# A nanobody interface on a Streptomyces peptidoglycan binding-like protein

The target is a peptidoglycan binding-like domain-containing protein from Streptomyces, and the sequence here may be one domain of it. Its site spans helix, strand and loop residues, mixing arginines and acidic groups with aromatic and aliphatic side chains. The binder is a 122-residue nanobody.

Target sequence: MAAPAAATGPCSGSTWFNYGGYWHRIPTTSDNSGNRQCHLQQGLVGGGVGELQRNLNRCYNQGLALDSNYGPATARAVRNVQSRLGISVDGIFGPQTSSAMVWAKFDSAGNYYGC

Starting nanobody: QVQLVESGGGLVQPGGSLRLSCAASGRNSGFSNFFEMAWFRQAPGQGLEAVATIDVSVNQKYYADSVKGRFTISRDNSKNTLYLQMNSLRAEDTAVYYCAAEDKYQVNVKYWGQGTLVTVSS

This is the structural model for those sequences.
């Protein structure tokens, strides 16, 4: 059973992670915290939302305005991706959705290498 | 340090056009050092609105619904300059327009210009 959303705080920032020799910038509890155990949902704003929106556009072609505001369009995009991934479709970006998504790859020089 | 300077604002009649420019300068101001470059605006008594954005890494552009088909964001990497071409201007486009860029390497570091006023009035 997944932990309730209230058991984790918002993804207020993001962090660079190195997985398999590629770098990914992923929402985390705060800037550079390295902690992906957080949630984003309708009503939240900030750097974590911005990072999520960029990745939804880059890797899932969701066409969002990059305004760092988790509005109805962002919630719909998350539901679309959750459905595509075969996970719970609730429009809430949590640890399950974060781990199931692909995240844009960058090399150590900062060049984009796909998803 | 990256500095952004806007220019091109002014008074224009409804239906008219303006082109805003944003020159980037300073250490590491080359556009490959940014994740995102954008134009925001703030009308009197209103919050900031993201008007047009380029995701630099994938070279994709996004527009607010209120400006789609009328505004075009573009850039000239050789001149280190971001542009906003604004056509078919309306009174509701009156605002201070800000250029912004998000650093690729430093998480959640943004650079802002000083703003340039656009007034659409007969």
């Amino acid at each position: 059973m997944a932990a309730p959303a209230a058991a984790t705080g918002p993804c207020s920032g993001s962090t660079w992670f190195n997985y398999g020799g590629y770098w990914h910038r992923i929402p985390t509890t705060s800037d550079n915290s390295g902690n992906r155990q957080c949630h984003l949902q309708q009503g939240l704003v900030g750097g974590g939302v911005g990072e999520l929106q960029r990745n939804l556009n880059r890797c899932y072609n969701q066409g969002l305005a990059l305004d760092s505001n988790y509005g109805p369009a962002t919630a719909r995009a998350v539901r679309n991706v959750q459905s595509r991934l075969g996970i719970s479709v609730d429009g809430i970006f949590g640890p399950q959705t974060s781990s199931a998504m692909v995240w844009a790859k960058f090399d150590s020089a900062g060049n984009y290498y796909g998803c | 340090q990256v500095q952004l300077v806007e220019s091109g604002g002014g008074l224009v009649q409804p239906g008219g056009s303006l082109r805003l420019s944003c020159a980037a300068s300073g250490r590491n101001s080359g556009f490959s050092n940014f994740f995102e470059m954008a134009w925001f605006r703030q009308a009197p008594g209103q919050g900031l609105e993201a008007v047009a954005t380029i995701d630099v890494s994938v070279n994709q552009k996004y527009y607010a619904d209120s400006v789609k088909g009328r505004f075009t964001i573009s850039r000239d990497n050789s001149k280190n300059t971001l542009y906003l071409q604004m056509n078919s201007l309306r009174a509701e486009d009156t605002a201070v327009y800000y250029c912004a860029a998000e650093d690729k390497y430093q998480v959640n570091v943004k650079y802002w210009g000083q703003g340039t006023l656009v007034t659409v009035s007969s």

Every structure here is a computed model of the complex, and every outcome is a prediction rather than a measurement. Numbering runs sequentially along each chain and follows no antibody scheme. Each variant is made from, and compared with, the best design so far, called the parent sequence.

In the starting model, binder Glu36, Asp55 and Glu102 form salt bridges with target arginines, while CDR2 lies against target Leu66 and CDR3 reaches target Asp31.

## CDR3 beside target Asp31 and Arg25

N108Y is predicted to diminish binding sharply. Binder Asn108 rests against target Asp31 and hydrogen-bonds to it, whereas the tyrosine variant cannot be placed reliably on the target. The ring may be hard to accommodate, but there are no dependable contacts to confirm this.

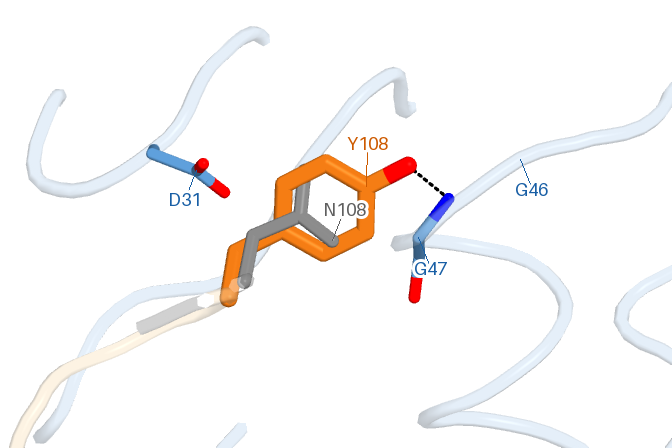
N108Y beside target Asp31, Gly46 and Gly47, with the old side chain in gray, the new one in orange and target residues in blue. The close-ups each come from a single predicted structure, whose polar contacts are dashed; the description keeps to bonds found in a majority of the models.

N108G comes out ahead in the prediction and enters the parent sequence. Glycine gives up the hydrogen bond and only grazes target Asp31, so that bond appears dispensable. With no side chain, glycine may let the loop adopt a more comfortable backbone shape.

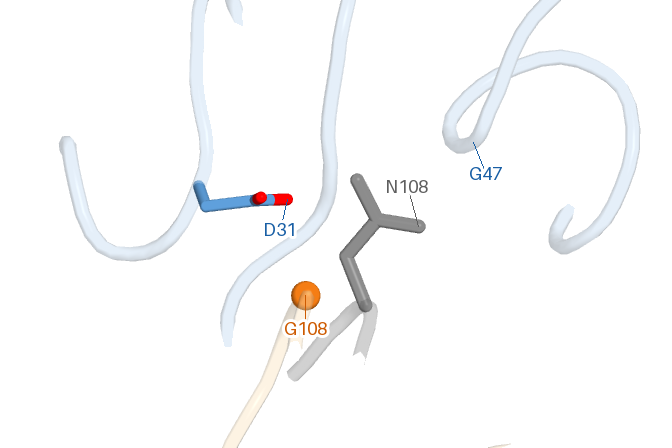
N108G with target Asp31 and Gly47.

The predicted effect of D103E is positive, and it too is carried forward. Binder Asp103 only brushes target Arg25, while Glu103 hydrogen-bonds to it through the binder backbone. Binder Phe35 also regains its starting contact with target Arg54. Since the charge is unchanged, the longer side chain may act indirectly, by adjusting how CDR3 sits.

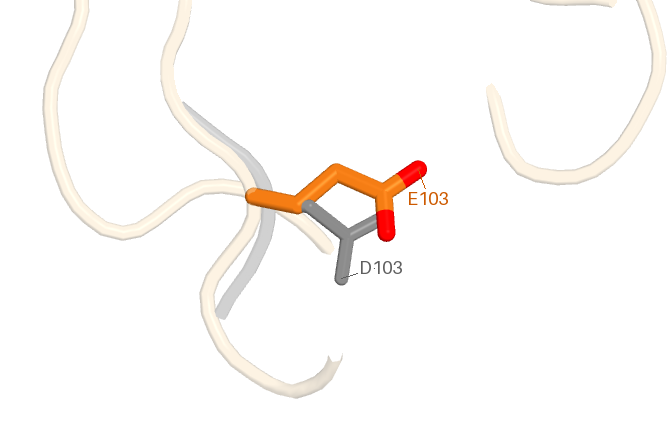
D103E, with no target residue near enough to be drawn.

## CDR1 and CDR2 around the aromatic and arginine patch

S57N is predicted to be very damaging. Binder Ser57 sits against target Phe106, but asparagine makes only glancing contact with target Arg58, Phe106 and Tyr112. The larger polar amide probably cannot settle against the ring as serine does.

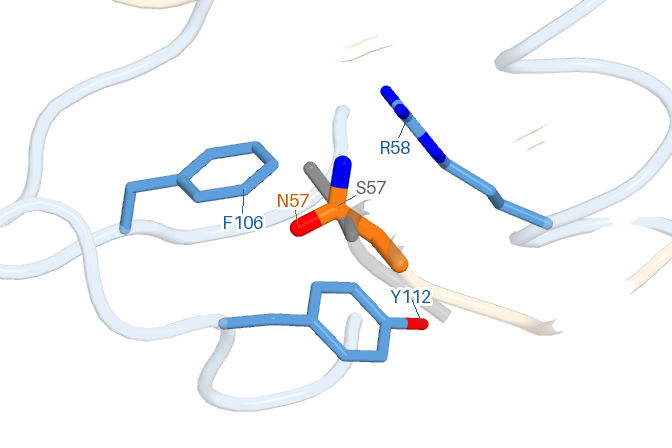
S57N with target Arg58, Phe106 and Tyr112.

F35Y is predicted to boost binding greatly and joins the parent sequence. Binder Phe35 lies among target Trp16, Arg25, Arg54 and Phe106. Tyrosine leaves Phe106, keeps the others, and adds packing and hydrogen bonds with target Glu51 and Arg58, a plausible fit for a ring with a polar tip.

Elsewhere, binder Glu102 no longer sits near the like-charged target Glu51. Binder Glu103 loses its backbone bond to target Arg25, and binder Val107 its contact with target Ser14. With so much shifting, the source of the gain is uncertain.

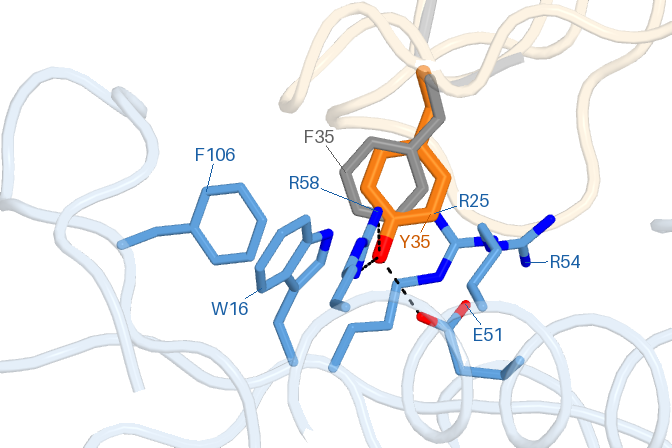
F35Y among target Trp16, Arg25, Glu51, Arg54, Arg58 and Phe106.

With Y35I, predicted binding is essentially unchanged, and the parent sequence keeps tyrosine. Isoleucine touches only target Arg25 and Arg54, without tyrosine's hydrogen bonds. Binder Glu36 gains contact with target Leu66, the Glu103 backbone bond returns, and binder Glu102 again approaches target Glu51.

Neither tyrosine's hydrogen bonds nor relief of that repulsion therefore seems essential. The new contacts may compensate, or both residues may avoid something unfavorable in phenylalanine's placement; the contacts do not settle which.

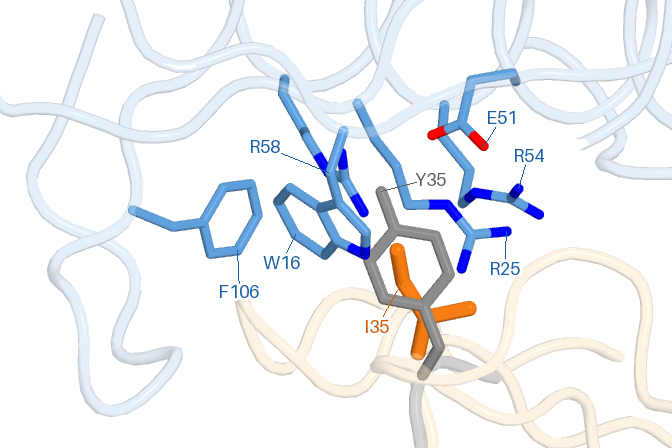
Y35I among target Trp16, Arg25, Glu51, Arg54, Arg58 and Phe106.

N59D is predicted to be tolerated, with no clear gain, and is not kept. Neither residue at binder position 59 makes lasting contact with the target, so the added negative charge probably finds no partner.

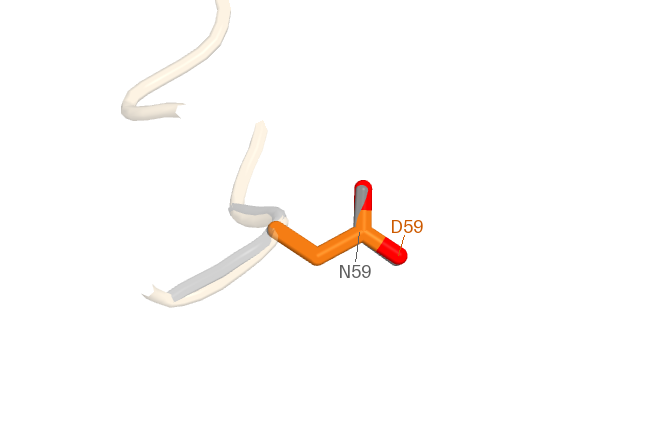
N59D, with no target residue within drawing range.

## The CDR3 and CDR2 contact surfaces

K104A falls far behind in the prediction. The backbone of binder Lys104 hydrogen-bonds to target Trp16 and Arg25, and the residue also bonds to the backbone of target Gly110. Alanine merely skims Trp16 and Arg25. Because alanine has the same backbone groups, the lysine side chain may be what holds this stretch in position.

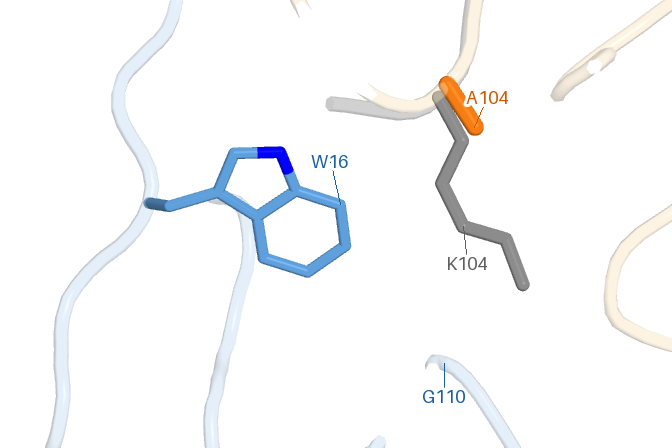
K104A with target Trp16 and Gly110.

For T53R, the predicted effect is strongly negative. Binder Thr53 rests on target Leu66, and the arginine variant yields no trustworthy arrangement of the complex. A long, charged side chain probably suits this close nonpolar contact poorly.

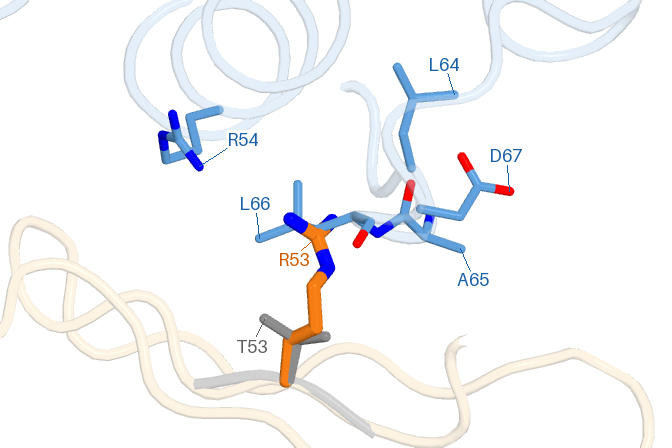
T53R overlaid on the parent sequence's pose, with target Arg54, Leu64, Ala65, Leu66 and Asp67.

Predicted binding is greatly reduced by V107E. Binder Val107 lies against target Arg25 and Asp31, but with glutamate the binder's placement becomes uncertain. An acid might seem a good partner for Arg25, yet repulsion from Asp31 and the loss of compact nonpolar packing may outweigh that attraction.

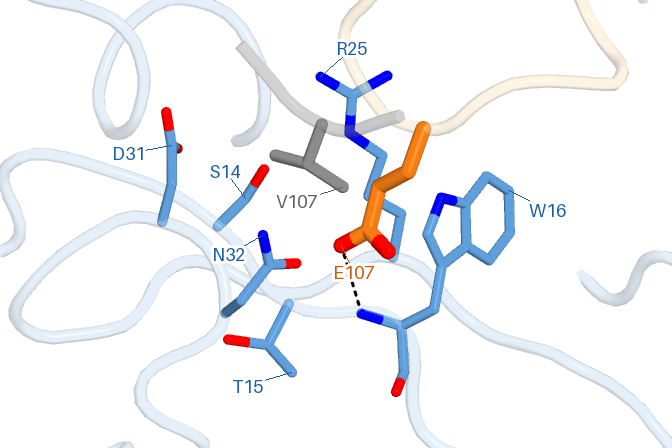
V107E with target Ser14, Thr15, Trp16, Arg25, Asp31 and Asn32.

D55G is predicted to be severely damaging. Binder Asp55 leans on target Arg54 and forms a salt bridge with target Arg58, while the glycine variant has no dependable binding geometry. Charge and packing disappear together and the backbone becomes more flexible, so any of these could contribute.

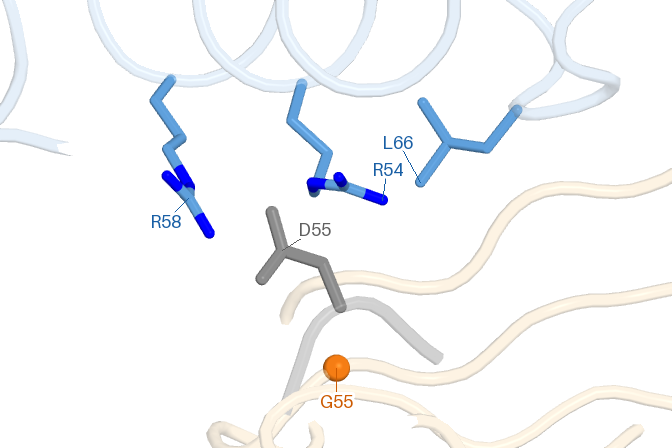
D55G overlaid on the parent sequence's pose, with target Arg54, Arg58 and Leu66.

S57W comes out far behind in the prediction. Tryptophan retains serine's contact with target Phe106 and adds target Trp16 and Gly110, but binder Lys104 loses its hydrogen bonds to target Trp16, Arg25 and Gly110. The large ring appears to gain its packing by displacing CDR3. Together with S57N, this suggests that position 57 needs a small residue.

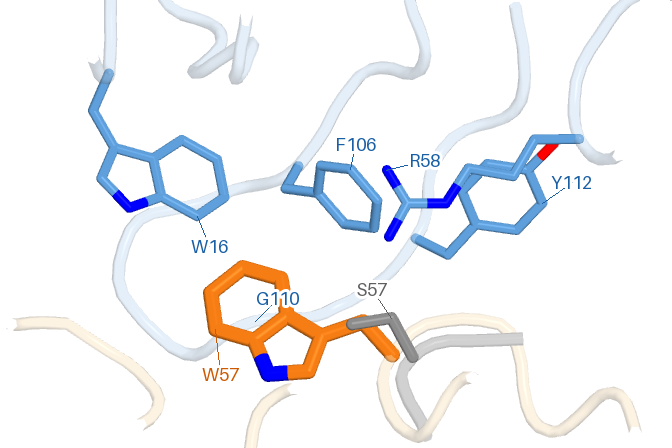
S57W with target Trp16, Arg58, Phe106, Gly110 and Tyr112.

G108D is predicted to diminish binding. Aspartate presses against target Asp31, which glycine hardly reaches, and binder Lys104 loses its backbone bond to target Arg25. Bringing like charges together, or restricting the backbone, may shift the loop.

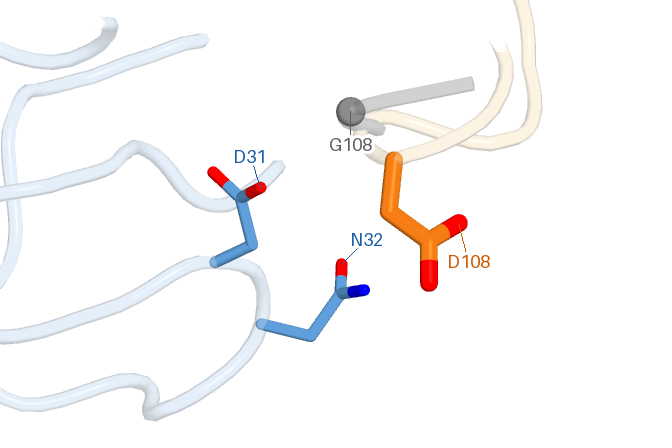
G108D with target Asp31 and Asn32.

T53Y has a strongly negative predicted effect. Where binder Thr53 fits against target Leu66, tyrosine leaves the complex without a reliable model. Tyrosine is uncharged, so bulk is a likelier shared explanation for this variant and T53R than charge.

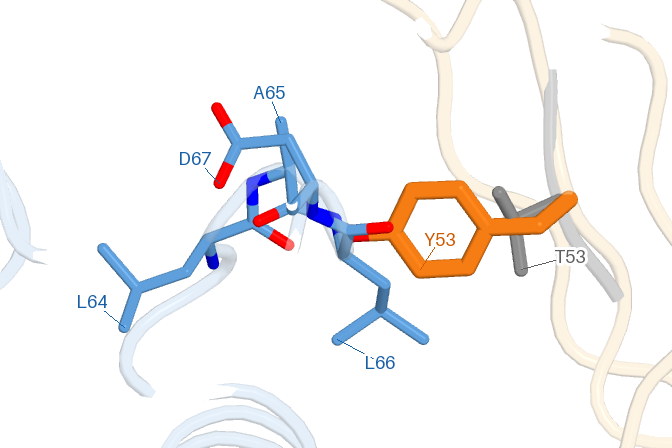
T53Y overlaid on the parent sequence's pose, with target Leu64, Ala65, Leu66 and Asp67.

With V107D, predicted binding is sharply reduced. Valine's packing against target Arg25 and Asp31 gives way to an uncertain placement. The shorter acid fares as poorly as glutamate, supporting the inference that negative charge is unwelcome beside Asp31.

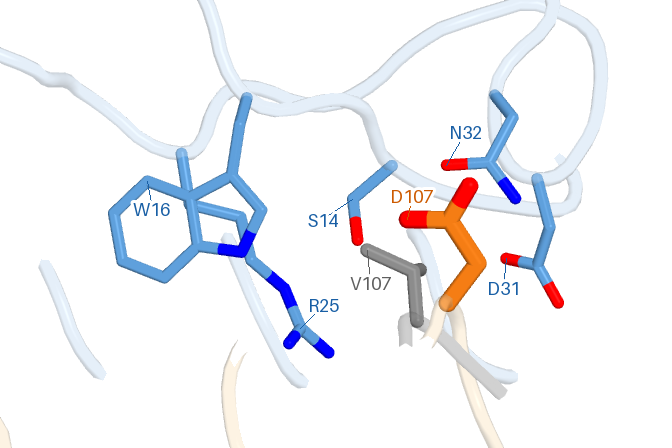
V107D overlaid on the parent sequence's pose, with target Ser14, Trp16, Arg25, Asp31 and Asn32.

G108A is predicted to be highly damaging. Alanine, like glycine, only grazes target Asp31, and it also brushes target Arg25, to which binder Lys104 again loses its backbone bond. Size alone cannot explain why alanine costs more than aspartate. One possibility is that position 108 needs backbone angles that glycine adopts easily, asparagine and aspartate sometimes, and alanine and tyrosine rarely.

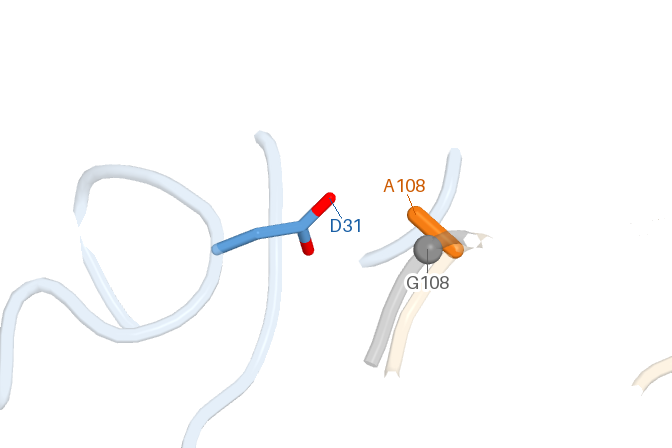
G108A with target Asp31.

T53I lands far behind in the prediction. Isoleucine might seem a natural replacement for threonine against target Leu66, yet no convincing complex emerges. Every substitution tried here is larger than threonine and removes its hydroxyl from near the backbone, so either tight space or a role for that group could be responsible.

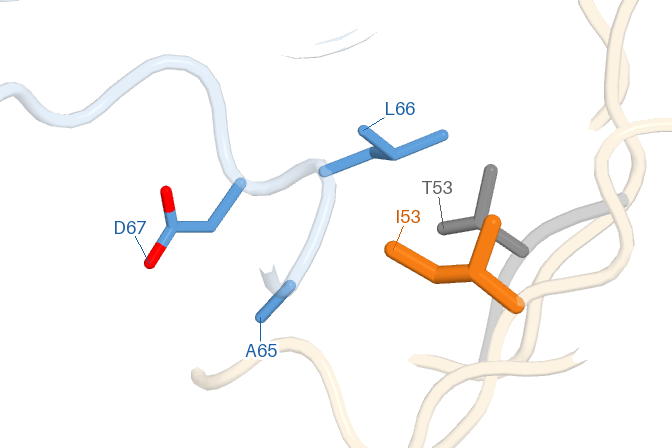
T53I with target Ala65, Leu66 and Asp67.

## The interface as a whole

The best design carries F35Y + D103E + N108G, and its predicted binding is greatly improved over the starting nanobody, with a confidently modeled interface.

Final nanobody: QVQLVESGGGLVQPGGSLRLSCAASGRNSGFSNFYEMAWFRQAPGQGLEAVATIDVSVNQKYYADSVKGRFTISRDNSKNTLYLQMNSLRAEDTAVYYCAAEEKYQVGVKYWGQGTLVTVSS

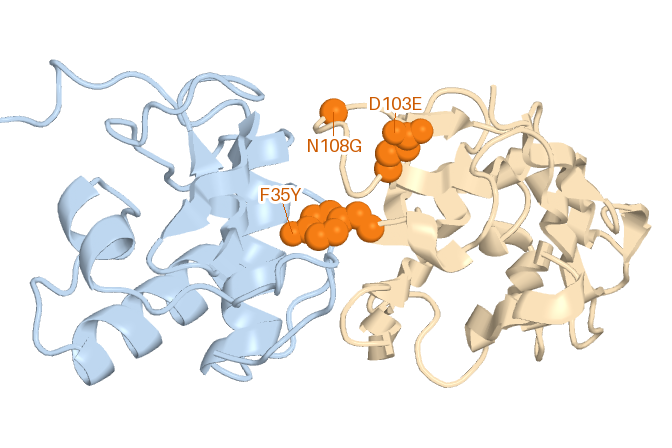
The final complex, with the target in pale blue, the binder in pale orange and side chains that differ from the start as orange spheres.

The predictions favor a binder that meets the target's arginines with acids: binder Glu36 pairs with target Arg54, Asp55 with Arg58, and Glu102 with Arg25, though only Asp55 is probed by mutation. Binder Ala50, Val58 and Tyr62 add packing that is also untested. At binder position 35, tyrosine is preferred to phenylalanine, and isoleucine does about as well as tyrosine.

In CDR2, the predictions favor compact residues, with Thr53 against target Leu66 and Ser57 against target Phe106. In CDR3, they favor Glu103, a hydrogen-bonded Lys104, nonpolar Val107 and flexible Gly108. They argue against enlarging binder positions 53 or 57, trimming Asp55 or Lys104, placing acids beside target Asp31, and adding contacts at the expense of Lys104's hydrogen bonds.